Q: The target is a DUF503 domain-containing protein from Spirochaetota, possibly a single domain of it: MFIIIGYVKFFIEEASSLKDRRNIVKSVLRSLKNRFNISLVEWEDGEDFHYGKIGISAICNGRSSVNSLKEKIINFIDSYYPGRICDYSFQIEDIGDFDR

The starting design is a 63-residue minibinder: MKEFKLEDLSKDDLKVVEKAVLGLKFDFREYASKVGKDDSSEKVEKAIDKILRYVRRLIRERQ

How does it sit on the target?

A: All structures here are computed, as is every verdict on whether binding rises, falls or holds. The binder's N-terminal loop runs along a target strand, pairing backbones around Tyr88. Its first helix crosses the target's sheet, over Ile5, Trp43, Gly55, Ser57 and Ile59, and its second helix meets the target's Ile3, Ile95 and Phe98. This design is the current lead until a substitution improves on it.

Q: Is the F4M/V16N/E61A design predicted to bind the target more tightly?

A: No; predicted binding is weaker. Binder Phe4 lies along target residues 87 to 89, Val16 touches the target's Tyr7, Trp43 and Ile54, and Glu61 has no regular partner. A polar asparagine may suit that hydrophobic patch poorly, but the variant cannot be placed reliably and no substitution is isolated.

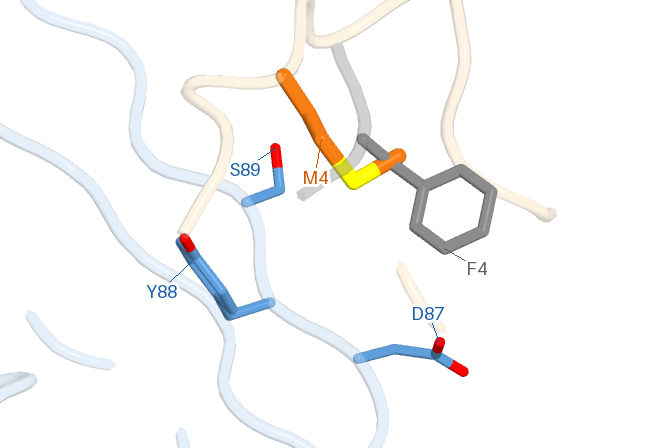
F4M, laid onto the earlier pose, by target Asp87, Tyr88 and Ser89, with the old side chain gray, the new one orange and target residues blue. Dashes in these pictures mark polar contacts in a single prediction; the text goes by what most predictions agree on, which may be fewer bonds.

Q: True or false: E3S/D27Q/K50H is expected to change binding very little.

A: False; modelled binding deteriorates. Binder Ser3 loses glutamate's salt bridge to target Lys70 and its contact with Tyr88. Gln27 only grazes target Ser39, to which aspartate hydrogen-bonds, while His50 keeps lysine's contact with target Phe98. The lost polar bonds may be the cost.

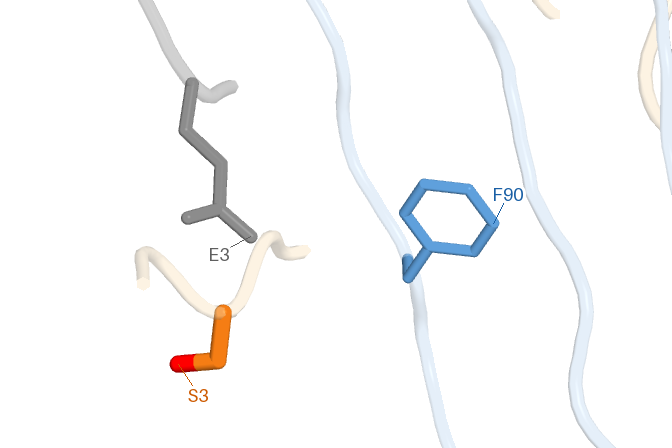
E3S near target Phe90, with the old binder laid onto the new pose.

Q: True or false: K2I/F4I/A20S strengthens predicted binding.

A: False; it is essentially unchanged. Binder positions 2 and 4 keep their backbone hydrogen bonds to the target strand, which need no particular side chain. Ser20 stays against target Gly55 and Ser57, like alanine, and adds Ile56.

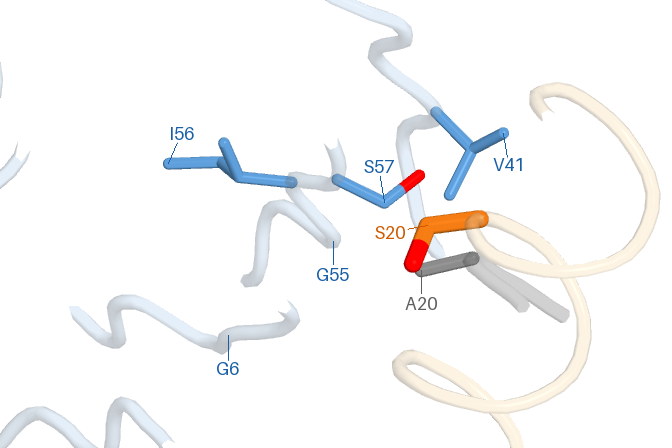
A20S among target Val41, Gly55, Ile56 and Ser57.

Q: Does V17T bind more tightly in the predictions?

A: No, more weakly. Binder Val17, in the first helix, rests against target Ile5. Threonine is similar in shape but trades a methyl for a hydroxyl, probably unwelcome beside a hydrocarbon side chain. Its own contacts are uncertain.

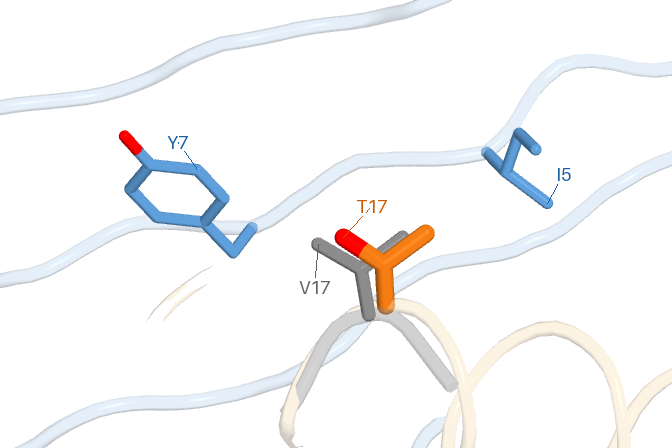
V17T beside target Ile5 and Tyr7.

Q: True or false: E3G leaves computed binding much as it is.

A: False; it declines, and no dependable pose emerges. Glycine cannot reproduce binder Glu3's salt bridge with target Lys70 or its contact with Tyr88, and it makes the loop more flexible. Any of these could contribute.

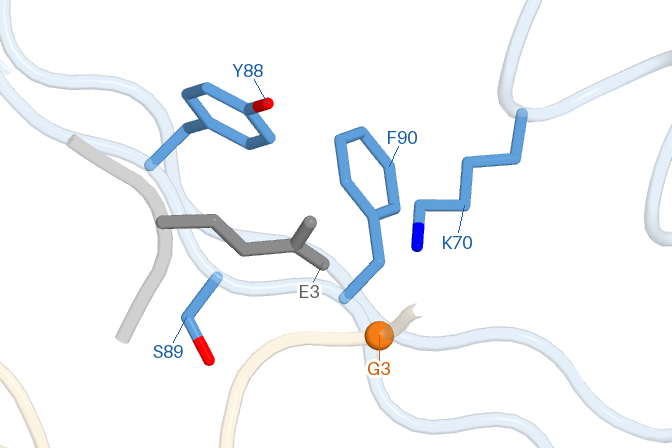
E3G, laid onto the earlier pose, near target Lys70 and Tyr88.

Q: True or false: E3I/F4Y is predicted to strengthen binding.

A: False; it is predicted to be far weaker. Isoleucine removes the charge facing target Lys70, and tyrosine adds a hydroxyl to the binder ring beside target Asp87. With the variant's placement unresolved, the size of the drop goes unexplained.

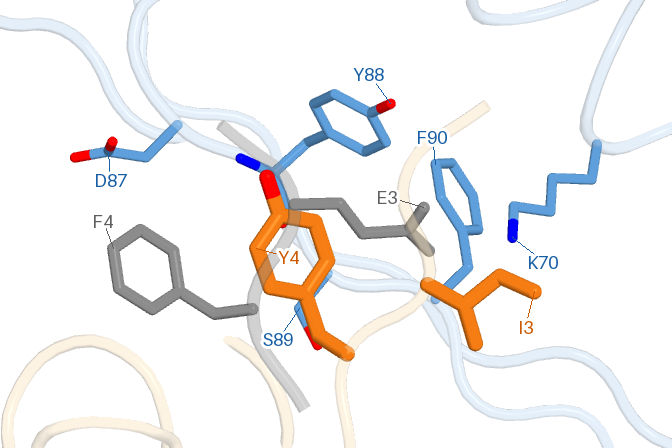
E3I and F4Y, laid onto the earlier pose, near target Lys70, Asp87 and Tyr88.

Q: Should E3W/V16K/K50M be expected to bind more tightly?

A: No; modelled binding is weaker. The binder again gives up its acid near target Lys70, puts a charge where Val16 meets target Tyr7 and Trp43, and changes the residue against Phe98. The first two look unfavorable, though the new contacts are too uncertain to tell.

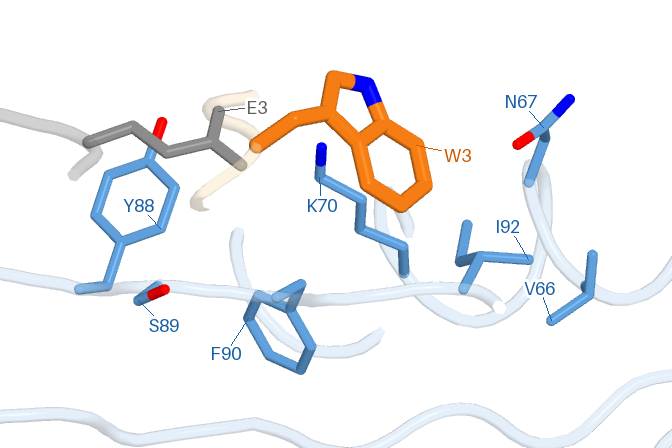
E3W, laid onto the earlier pose, near target Lys70, Tyr88 and Phe90.

Q: True or false: M1S/K2G/K11L has little effect on predicted binding.

A: False; it deteriorates. Binder Met1 touches target Ile85, Cys86 and Tyr88, whereas serine keeps only Tyr88. The backbone at binder position 2 switches from target Cys86 and Tyr88 to Phe90, suggesting that the loop slips along the strand. Position 11 stays clear of the target.

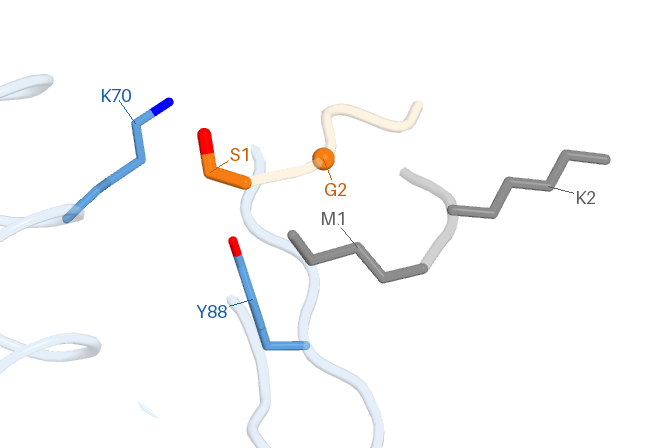
M1S and K2G near target Lys70 and Tyr88, with the old binder laid onto the new pose.

Q: True or false: L24Y improves computed binding.

A: False; it gets far weaker. Binder Leu24, in the first helix, lies against target Ser57, Ala58 and Ile59. Tyrosine's long, rigid ring probably fits poorly where the helix presses on the sheet, although no trustworthy pose shows this.

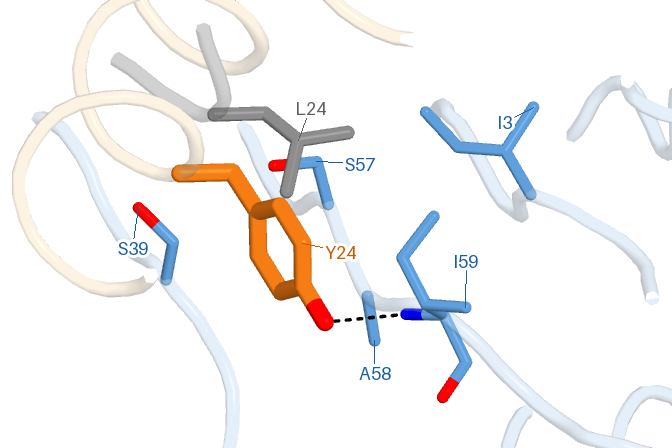
L24Y by target Ser57, Ala58 and Ile59.

Q: Is A20L predicted to bind more tightly than the current lead?

A: Yes, far more tightly, and it becomes the current lead. Binder Ala20 meets just target Gly55 and Ser57, while leucine spans Leu40, Val41, Gly55, Ile56 and Ser57. Glycine's lack of a side chain probably leaves a hollow that leucine fills and alanine or serine cannot. Other contacts shift too: binder Phe4 now reaches target Tyr7 and Gln91, Glu3 is no longer paired with target Lys70, and Asp27 forms a salt bridge with target Lys33.

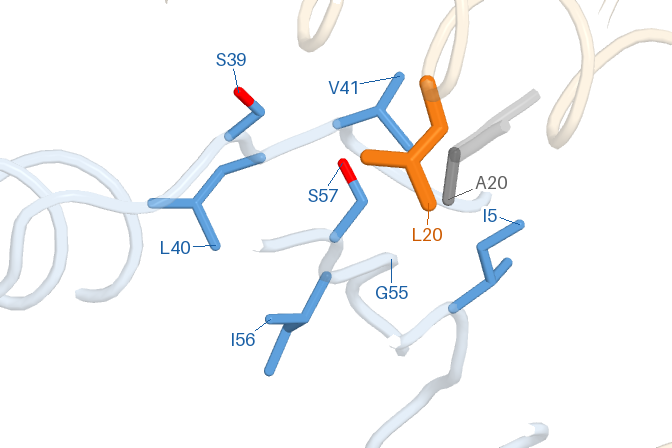
A20L among target Leu40, Val41, Gly55, Ile56 and Ser57.

Q: True or false: L6A/D27M/F28V hardly alters modelled binding.

A: False; it worsens. Binder position 6 loses its backbone hydrogen bond to target Gln91. Met27 trades aspartate's bonds with target Lys33 and Ser39 for contact with Asn37 and Ile38, and Val28 scarcely reaches target Ile59, which phenylalanine covers. The losses may add up.

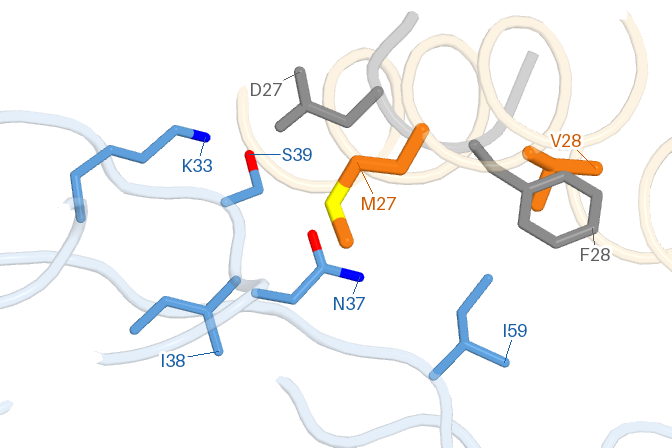
D27M and F28V near target Lys33, Ser39 and Ile59.

Q: True or false: K19N/D27N/F28Y is expected to strengthen binding.

A: False; the prediction is essentially unchanged. Binder Asn19 has less contact with target Val41 than lysine does, and Asn27 gives up the bonds to target Lys33 and Ser39. Tyr28 still covers target Ile59, and the binder's backbone gains hydrogen bonds to Ser39, which may compensate. Asp27 therefore seems replaceable in this setting.

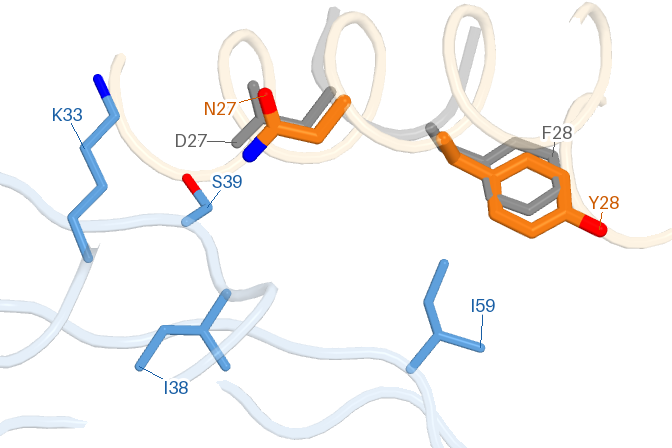
D27N and F28Y near target Lys33, Ser39 and Ile59.

Q: Does D13S/L24Y bind more tightly, as modelled?

A: No, far more weakly. Binder Ser13 loses aspartate's hydrogen bond to target Trp43. Tyr24 hydrogen-bonds to the backbone of target Ile59 but loses leucine's contact with Ser57, while binder Asp27 and Phe28 lose target Ser39 and Ile59, respectively. The ring may be disturbing its neighbors, consistent with L24Y alone.

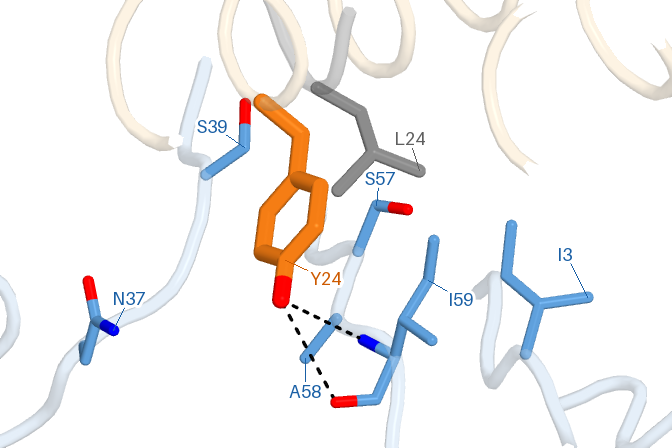
L24Y among target Ser39, Ser57, Ala58 and Ile59.

Q: True or false: M1S/F4L/V44I changes predicted binding very little.

A: False; it improves, making this the current lead. Binder Ser1 touches target Tyr88, as methionine does. Leu4 gives up phenylalanine's contacts with target Ile5 and Trp43 but adds a backbone hydrogen bond to Phe90. In the second helix, Ile44 keeps target Ile95 and exchanges Ile59 for the target's Met1. Closer strand pairing may help, but the credit cannot be divided.

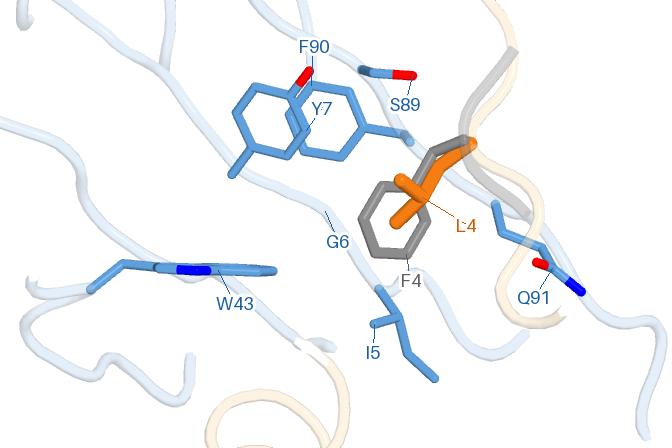
F4L by target Tyr7, Ser89, Phe90 and Gln91.

Q: True or false: E3Y/D13L/G23P strengthens binding in the predictions.

A: False; it becomes far weaker. Binder positions 3 and 23 only brush the target, before and after. Leu13 still touches target Trp43 but lacks aspartate's hydrogen bond. Proline tends to distort helices, which could explain why binder Asp27 and Phe28, a turn further on, lose target Lys33, Ser39 and Ile59.

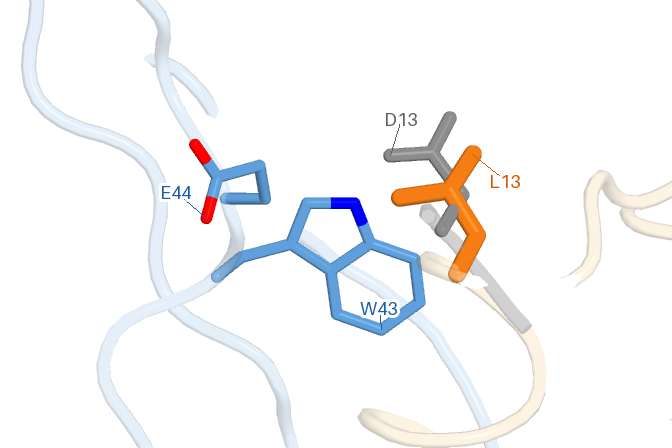
D13L beside target Trp43 and Glu44.

Q: Is L6I/G23Q expected to bind more tightly?

A: Yes, and it takes over as the current lead. Binder Ile6 keeps leucine's contact and backbone hydrogen bond with target Gln91 and also reaches Ile5. Gln23 rests against target Ser39, which glycine hardly meets, and glutamine generally favors a helix more than glycine does. Either substitution could supply the gain.

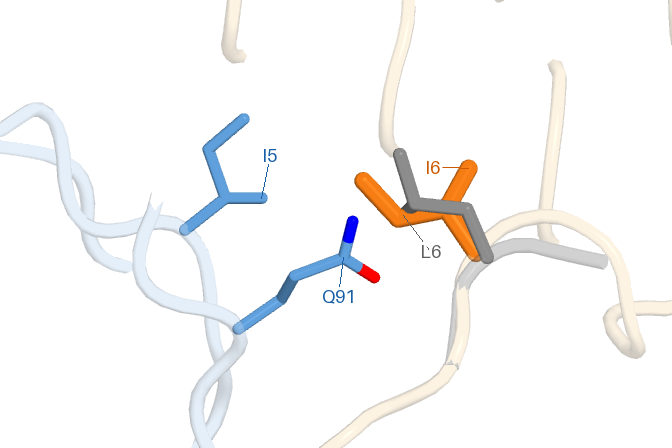
L6I beside target Ile5 and Gln91.

Q: True or false: F26K makes little difference to computed binding.

A: True. Neither phenylalanine nor lysine at this position in the binder's first helix makes lasting contact with the target, which probably explains why such different chemistry is tolerated. The current lead stays.

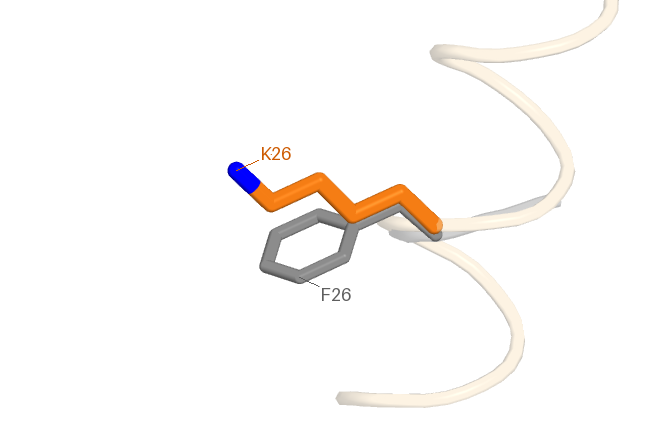
F26K, with no target residue close enough to draw.

Q: True or false: K2G/K19R/Y54R strengthens modelled binding.

A: False; it is essentially unchanged. Binder position 2 swaps a backbone hydrogen bond to target Ser89 for pairing with Tyr88 and Phe90. Arg19 bonds to the backbone of target Glu42, where lysine only skims Val41. Arg54 forms a salt bridge with target Glu93 but loses tyrosine's contacts with Phe98 and Arg100. Gains and losses may cancel.

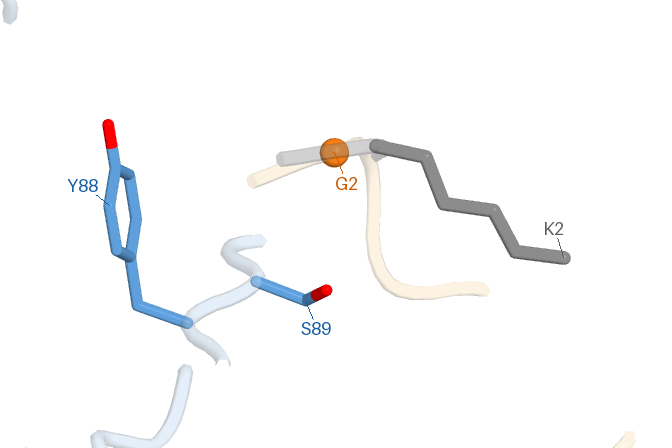
K2G by target Tyr88 and Ser89.

Q: Which design is best overall?

A: The one carrying M1S/F4L/L6I/A20L/G23Q/V44I, which has a confidently modelled interface and is predicted to bind far better than the start: SKELKIEDLSKDDLKVVEKLVLQLKFDFREYASKVGKDDSSEKIEKAIDKILRYVRRLIRERQ

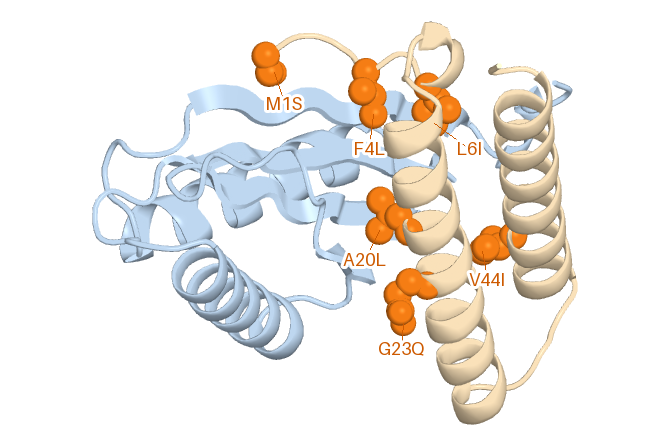
The final complex, with the target pale blue, the binder pale orange and side chains that differ from the start as orange spheres.

Q: What does this target want from a binder?

A: The predictions chiefly favor aliphatic side chains that fit against its sheet. The clearest case is leucine at binder position 20, over target Gly55 and Val41, followed by leucine rather than tyrosine at 24, against target Ser57 and Ile59. Binder positions 16 and 17 appear to suit valine, near target Trp43, and 28 an aromatic ring over target Ile59.

They also favor a binder loop paired with the target strand from Tyr88 to Gln91, with Leu4 and Ile6, and a second helix whose Ile44, Ile51 and Tyr54 cover target Ile59, Ile3 and Phe98. Binder Gln23 meets target Ser39, and Asp13 hydrogen-bonds to target Trp43. Evidence for these is less direct, since none is changed alone.

On the binder, the predictions argue against tyrosine at 24, threonine at 17 and glycine in place of Glu3, and less certainly against polar residues at 16 and proline at 23. Extra polar bonds do not reliably improve predicted binding, while position 26, away from the target, accepts a change to lysine.